Nanobody mutations at the SOMBRERO NAC domain interface

The target was the NAC domain of SOMBRERO, a transcription factor from Arabidopsis thaliana. Its site combined a largely nonpolar N-terminal loop, a helix bearing glutamates and tyrosines, and a nearby loop with an aspartate and a leucine.

Target sequence: VPPGFRFHPTEEELLYYYLKKKVSYEPIDLDVIREVDLNKLEPWELKEKCRIGSGPQNEWYFFSHKDKKYPTGTRTNRATAAGFWKATGRDKSIHLNSSKKIGLRKTLVFYTGRAPHGQKTEWIMHEYRLDDSENEIQEDGWVVCRVFKK

Starting nanobody (VHH): QVQLQESGGGLVQAGGSLRLSCAASGRTLSIYYIGWYRQAPGKEREFVATISISGSTNYADSVKGRFTISRDNAKNTVYLQMNSLKPEDTAVYYCAAAPPGYRGGYTSPAMYDYWGQGTQVTVSS

Here is the predicted structure of the unmutated complex.
């Protein structure tokens, strides 16, 4: 990232450029988003391991491959050593140019401890996946995530 | 890698029109911000217009209302329609491509990784 510039992609850019190239195994020109196993890192560790450039960051980005243990979609394993990410609300559709649906955004909140007795934290994740209207790209299991603290 | 080639430049009288084309090989332009820049002799490279991957446009004040940037993804080409040309528009015009993800309107040349060779536009009085 050139000095004086900040990495702050739009949701469309995260899906249509970064995630799409990732699932297609194409080279990414601004290759600043790292791969992370979500189950092996805590949110406070992600800010150290997902740094972009030398300036201050308040949002962190990573690619993660979803655990296929739950292929029916009943529950995706998002537990960590210290807690778990829990989905909140309904998935939001993401469109290119307000017309073409290109993906979905899931919002998750991190809880410390174990369900159902976890303590809610201020850590928020937006998890993005490609939409199946692009047919089966999500079969790869890759997502791109944006994490921030309220 | 993307390789860019400008075309459509030439000599035109003041008040006339030209359409520049920026064609790419190697990669599709639909996934890049595309900008047009110009450089007159002895001057710094100047922002003209940019178009995002979603089609949003931005123009330098000096060309607003006269120039239109557009893209045709089927032809993997970006255009700069230049109307009501003035002698001050005389310059070498460059197209440039940048990966998305930077905050801002993509007006700085430093954001752009790929540049064409340029096409000369000369506006005679």
């Amino acid at each position: 990232v050139p000095p004086g510039f900040r990495f702050h992609p739009t949701e469309e850019e995260l899906l249509y450029y970064y995630l799409k190239k990732k699932v297609s195994y194409e080279p990414i020109d601004l290759d600043v988003i790292r791969e992370v196993d979500l189950n092996k890192l805590e949110p406070w560790e992600l800010k150290e391991k997902c740094r972009i450039g030398s300036g201050p960051q308040n949002e962190w980005y990573f690619f993660s491959h979803k655990d296929k243990k739950y292929p029916t979609g009943t529950r995706t394993n998002r537990a960590t050593a210290a807690g778990f990410w829990k989905a909140t609300g309904r998935d939001k559709s993401i469109h290119l140019n307000s017309s073409k649906k290109i993906g979905l955004r899931k919002t998750l909140v991190f809880y410390t401890g174990r369900a159902p007795h976890g303590q809610k934290t201020e850590w928020i994740m937006h998890e993005y996946r490609l939409d199946d209207s692009e047919n089966e790209i999500q079969e790869d299991g890759w997502v791109v995530c944006r994490v921030f603290k309220k | 890698q993307v390789q860019l080639q400008e075309s459509g430049g030439g000599l035109v009288q003041a008040g006339g029109s030209l359409r520049l084309s920026c064609a790419a090989s190697g990669r599709t332009l639909s996934i890049y911000y595309i900008g047009w820049y110009r450089q007159a002799p002895g001057k710094e490279r100047e922002f003209v217009a940019t178009i995002s991957i979603s089609g949003s446009t931005n123009y330098a004040d000096s060309v607003k209302g006269r120039f239109t940037i557009s893209r045709d993804n089927a032809k993997n080409t970006v255009y700069l329609q230049m109307n009501s040309l003035k002698p001050e528009d005389t310059a070498v015009y460059y197209c440039a491509a940048a990966p998305p993800g930077y905050r801002g309107g993509y007006t700085s040349p430093a954001m752009y990784d790929y540049w064409g060779q340029g096409t000369q536009v000369t506006v005679s009085s």

Numbering runs sequentially along each chain and follows no antibody scheme. All structures and outcomes were computational predictions of the interface, not measurements. Each mutant was built on and compared with the incumbent, the best design up to that point.

1. G55D/Y102F/M111L changed the binder's CDR2 and CDR3. Gly55 had grazed target Asn97, Tyr102 had rested on target Pro2, Phe5 and Leu30, and Met111 had also met Phe5. The mutant outperformed the start in silico and became the incumbent. Asp55 hydrogen-bonded to Asn97, Phe102 added target Val1, Arg6 and Phe7, and Leu111 added Pro2. Shedding the tyrosine hydroxyl may have suited this greasy patch, though no mutation was tested alone.

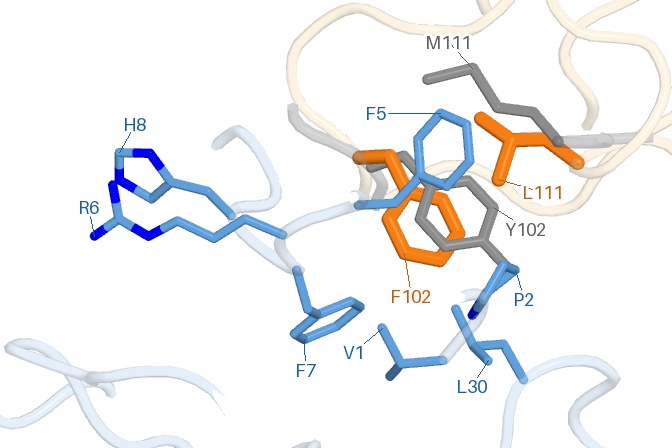
Y102F/M111L beside target Val1, Pro2, Phe5, Phe7 and Leu30, with old side chains gray, new ones orange and target residues blue. Here and below, any dashes link polar atoms that lie close in one sampled model; only those that persist from model to model count as bonds in the text.

2. I31P/S108T/D113H replaced Ile31, which lay against target Tyr16 and Tyr17, Ser108, on target Phe5, and Asp113, at the fringe of target Asp29. The predicted effect was positive, and all three were kept. Pro31 and Thr108 retained those partners, His113 settled against Asp29, and binder Ser30 gained a hydrogen bond to Tyr16. Removing a negative charge near Asp29 or stiffening CDR1 with proline could each have helped.

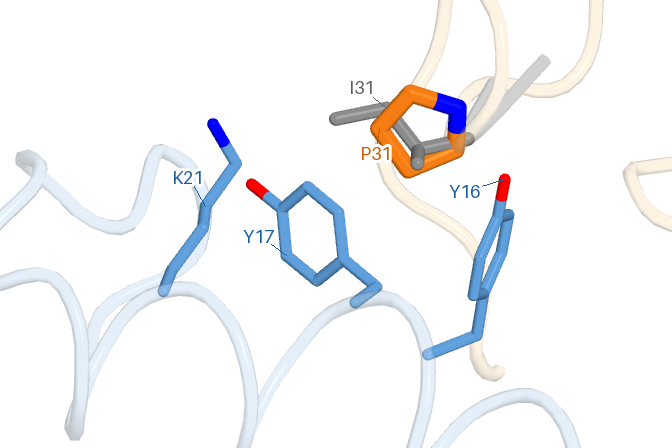
I31P with target Tyr16, Tyr17 and Lys21.

3. S56I altered a CDR2 serine that had no lasting contact with the target. It ranked level with the incumbent and was not adopted. Ile56 found no partner either, so its added nonpolar surface probably went unused. Binder Tyr32 lost its packing against target Asp29 at no evident cost.

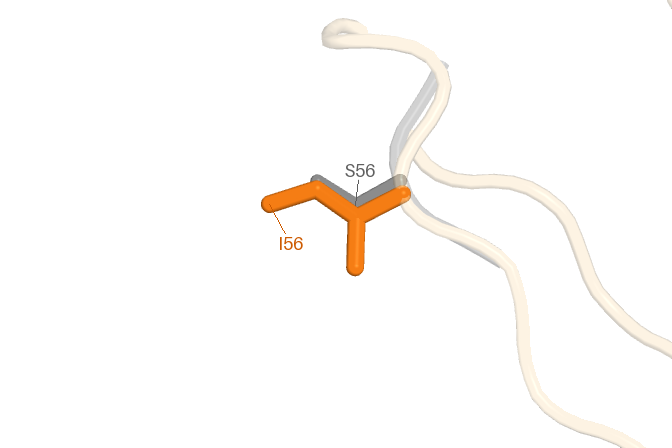
S56I, with no target residue near enough to draw.

4. L29I/N58D changed binder Leu29 in CDR1 and Asn58 in CDR2, neither in steady contact with the target. The mutant scored above the incumbent and replaced it. Both new residues also stayed off the target, while binder Tyr32 gained packing against target Lys21. An indirect effect on loop shape was possible, but contacts at the mutated positions did not explain the gain.

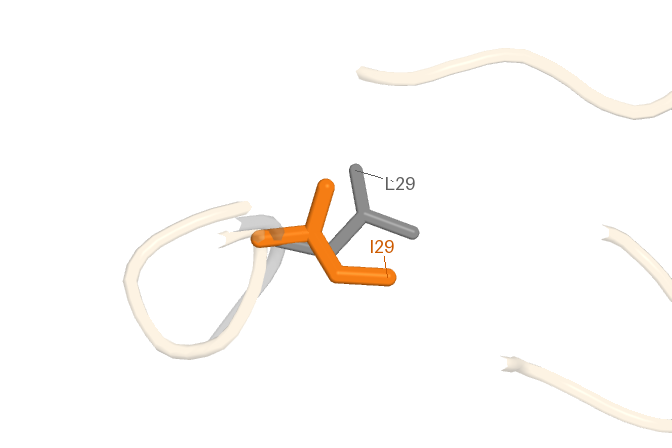
L29I, with no target residue in drawing range.

5. T108R/H113P exchanged Thr108, which sat on target Phe5, and His113, which leaned on target Asp29. The pair was predicted to weaken binding greatly and was dropped. Arg108 kept Phe5 and hydrogen-bonded to the backbone of target Pro3, but Pro113 hardly reached Asp29. Binder Arg27 lost a salt bridge to Asp29, and binder Ser30 and Tyr32 lost packing on target Tyr16 and Lys21, respectively. Proline may have distorted the base of CDR3, although the long, charged arginine could also have been responsible.

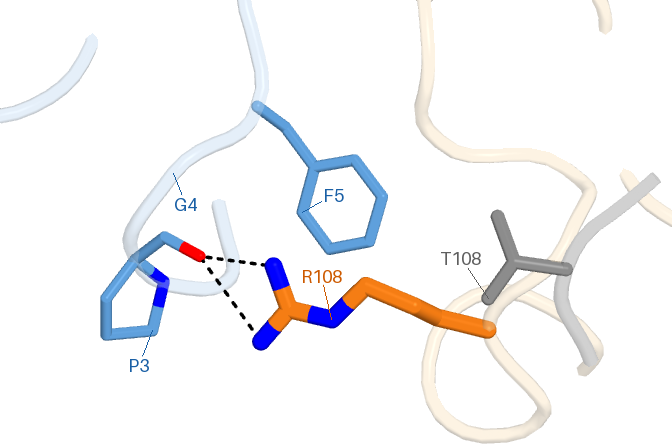
T108R with target Pro3, Gly4 and Phe5.

6. Y33R/D55Y/T108M involved Tyr33, hydrogen-bonded to target Glu13, Asp55, by now only brushing target Asn97, and Thr108, on target Phe5. The mutant ranked far worse and was discarded. Tyr55 lay against Asn97 and Met108 against Phe5, but Arg33 scarcely met Glu13 despite its opposite charge. The same CDR1 contacts disappeared as in mutant 5. Losing the tyrosine's well-placed hydrogen bond was a plausible cause, though not an isolated one.

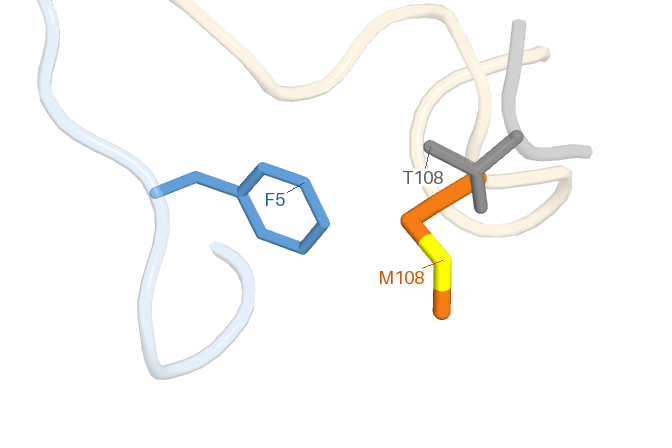
T108M with target Phe5.

7. P100F/R103S/L111W fell entirely within CDR3. Pro100 had nestled against target Glu13 and Tyr17, its backbone hydrogen-bonded to target Tyr18. Arg103 had contacted target His8 and bonded to its backbone, and Leu111 had covered target Pro2 and Phe5. The mutant underperformed badly in silico and was rejected. It could not be placed reliably on the target, so its contacts were unknown. The larger aromatic rings may have been too bulky for the spaces proline and leucine had filled.

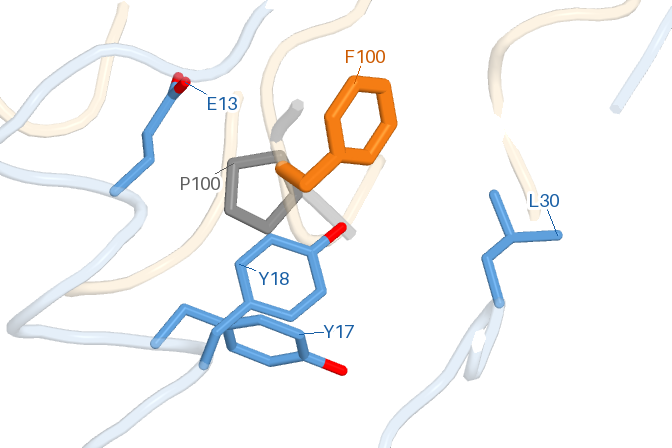
P100F with target Glu13, Tyr17, Tyr18 and Leu30.

8. I29L/P31I/H113P restored two starting CDR1 residues and put proline at 113. Binder Ile29 had lacked a steady partner, Pro31 had touched target Tyr16 and Tyr17, and His113 had touched target Asp29. The predicted effect was strongly negative, and the incumbent stayed. Leu29 remained off the target and Ile31 held both tyrosines, but Pro113 lost contact. Binder Ser30 left Tyr16, and binder Arg27 moved its salt bridge from Asp29 to target Glu26. Sharing H113P with mutant 5 made that mutation a suspect, although the reversions also undid parts of earlier gains.

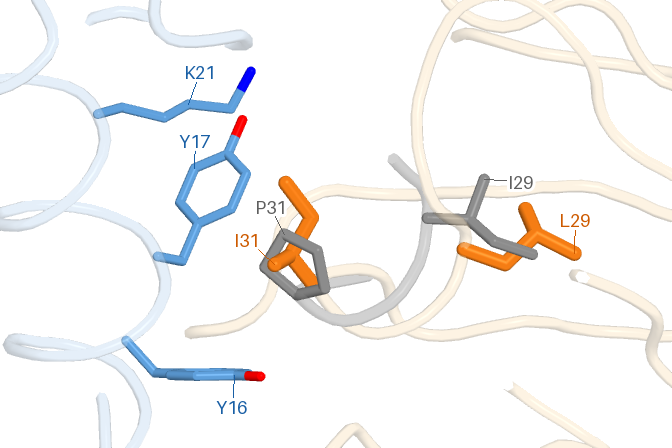
P31I/I29L with target Tyr16, Tyr17 and Lys21.

9. S54L/P99F/R103H replaced Ser54, which skimmed target Leu96 and Asn97, Pro99, seated among target Tyr17, Asp29 and Leu30, and Arg103, on target His8. The mutant scored far below the incumbent and was set aside. Leu54 reached target Glu12 and Leu96, and His103 touched target Pro9 and hydrogen-bonded to target Glu13 and the Thr10 backbone. However, Phe99 lost Tyr17, and binder Ser30 and Pro31 both left target Tyr16. The large ring at 99 may have wedged CDR1 away from the helix, outweighing the new contacts.

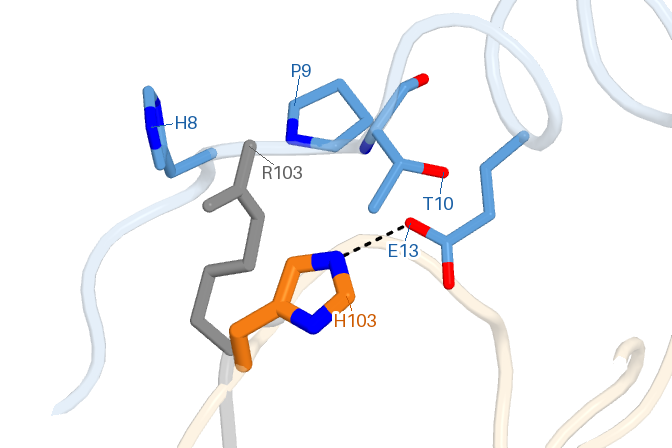
R103H with target His8, Pro9, Thr10 and Glu13.

10. A110E put an acid in place of Ala110, which lightly touched target Pro2. The predicted effect was neutral, and alanine stayed. Glu110 was just as peripheral, so its charge probably remained in solvent. Binder Arg103 lost its hydrogen bond to the backbone of target His8 and approached the like-charged target Arg6, with no apparent penalty.

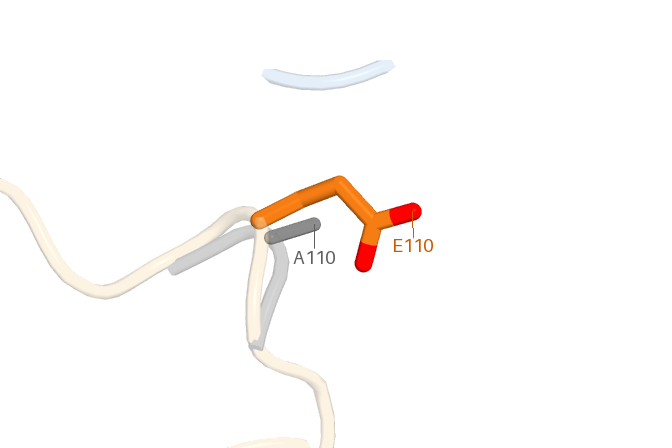
A110E, with no target residue close enough to show.

11. R27M/I53R/R103S touched all three CDRs. Arg27 had formed a salt bridge with target Asp29, Ile53 had fitted against target Glu12, Glu13, Tyr16 and Leu96, and Arg103 had engaged target His8. The combination was predicted to weaken binding sharply and was not kept. Met27 had no steady partner, Ser103 bonded to the backbone of target Arg6, and Arg53 formed salt bridges with both glutamates but gave up Tyr16 and Leu96. Binder Ser30 and Tyr32 also lost contacts. Exposed salt bridges often repay little of the cost of shedding water, and here they may have been a poor trade for nonpolar packing.

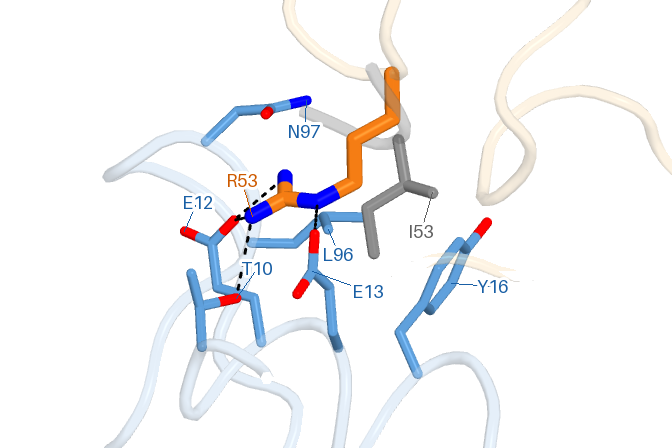
I53R with target Thr10, Glu12, Glu13, Tyr16 and Leu96.

12. I53K/G101L/Y114K changed Ile53, in that same seat, along with Gly101, whose backbone hydrogen-bonded to target His8 and Glu13, and Tyr114, which lay against and hydrogen-bonded to target Asp29. The mutant ranked much worse and was abandoned. No dependable arrangement of the complex emerged. A side chain at 101 may have blocked the close backbone approach that glycine allowed, but either lysine could also have disrupted packing.

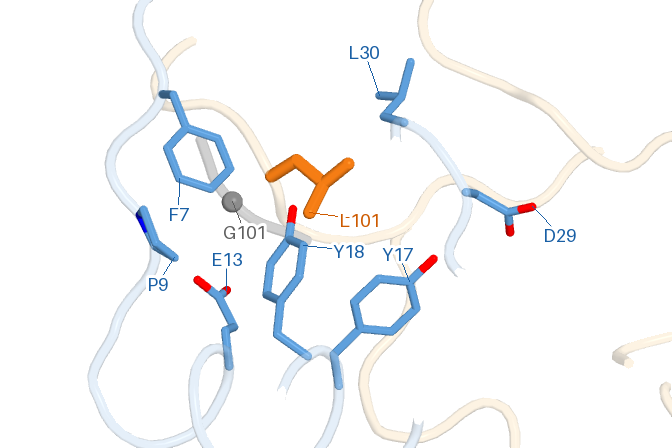
G101L with target Phe7, Pro9, Glu13, Tyr17, Tyr18 and Leu30.

13. D55T removed the charge from Asp55, which was in marginal contact with target Asn97. It scored on a par with the incumbent, which was retained. Thr55 was equally marginal, suggesting that this position did not need an acid. The salt bridge between binder Arg27 and target Asp29 vanished as well, so its loss alone was unlikely to explain the earlier large drops.

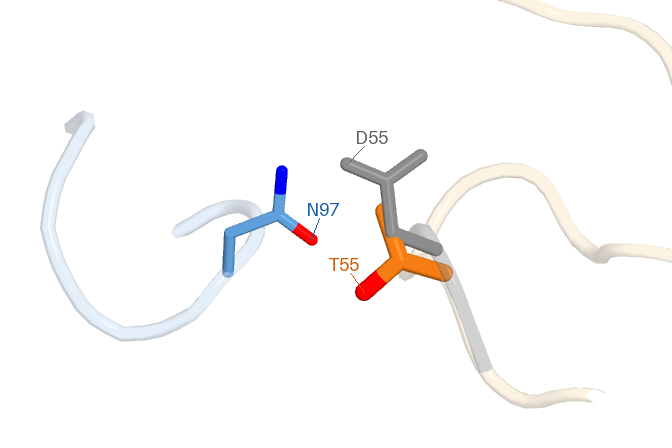
D55T with target Asn97.

14. R103P replaced Arg103, which rested on target His8 and hydrogen-bonded to its backbone. The mutant slightly outperformed the incumbent in silico and took its place. Pro103 kept the packing on His8 without the hydrogen bond. Proline may have steadied the CDR3 turn, or removing a positive charge near target Arg6 may have helped.

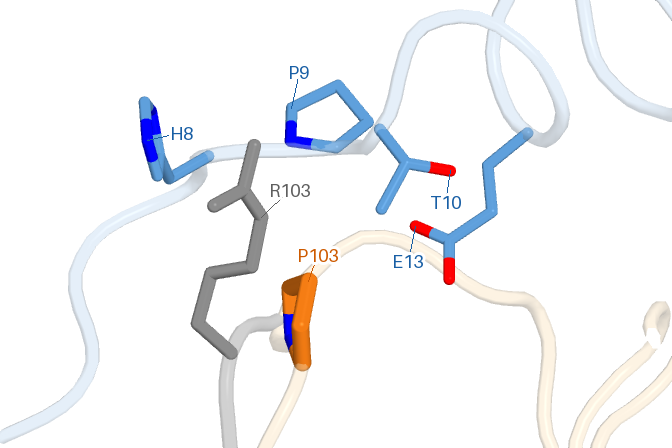
R103P with target His8, Pro9, Thr10 and Glu13.

15. F102V/L111V shortened Phe102, which spanned target Val1, Pro2, Phe5, Arg6, Phe7 and Leu30, and Leu111, which shared Pro2 and Phe5. The ranking was essentially unchanged, and the valines were not carried forward. Val102 kept only Phe5 and Val111 only Pro2, while binder Ala110 gained packing on Pro2. The thinner contacts did not explain the tie; perhaps nonpolar character mattered more here than size.

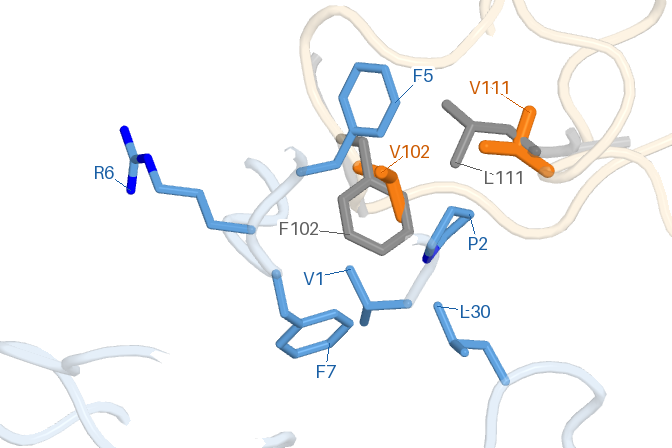
F102V/L111V with target Val1, Pro2, Phe5, Arg6, Phe7 and Leu30.

The best design was mutant 14, which carried L29I/I31P/G55D/N58D/Y102F/R103P/S108T/M111L/D113H. It ranked far better than the start, and its interface was predicted with confidence.

Final nanobody: QVQLQESGGGLVQAGGSLRLSCAASGRTISPYYIGWYRQAPGKEREFVATISISDSTDYADSVKGRFTISRDNAKNTVYLQMNSLKPEDTAVYYCAAAPPGFPGGYTTPALYHYWGQGTQVTVSS

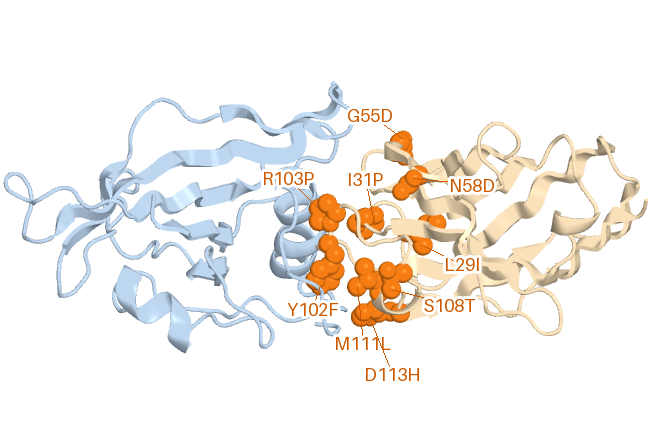
The whole final complex, with the target pale blue, the binder pale orange and side chains that differ from the start as orange spheres.

The predictions favored a compact CDR3 core of Pro99, Pro100 and Gly101, lying against target Glu13, Tyr17, Asp29 and Leu30 and making backbone hydrogen bonds to target His8, Glu13 and Tyr18. Along the target helix, the favored binder had a small hydrogen-bonding Ser30, nonpolar Pro31 and Ile53, and Tyr33 bonded to target Glu13. It met target Asp29 with hydrogen bonds from Tyr32 and Tyr114, and with histidine rather than an acid at 113. The target's N-terminal patch accepted nonpolar side chains of varied size at binder positions 102 and 111, alongside a small Thr108, and proline was slightly preferred to arginine at 103. Binder positions 55, 56 and 110 tolerated the single mutations tried.

The predictions disfavored mutants with bulk at binder positions 99 to 101, positive charge at 33 or 53, long side chains at 108, or proline at 113, although each came with other mutations. Every large drop that still gave a usable structure also lost the packing of binder Ser30 on target Tyr16. Preserving the fit along that helix therefore appeared to matter more than adding hydrogen bonds or salt bridges.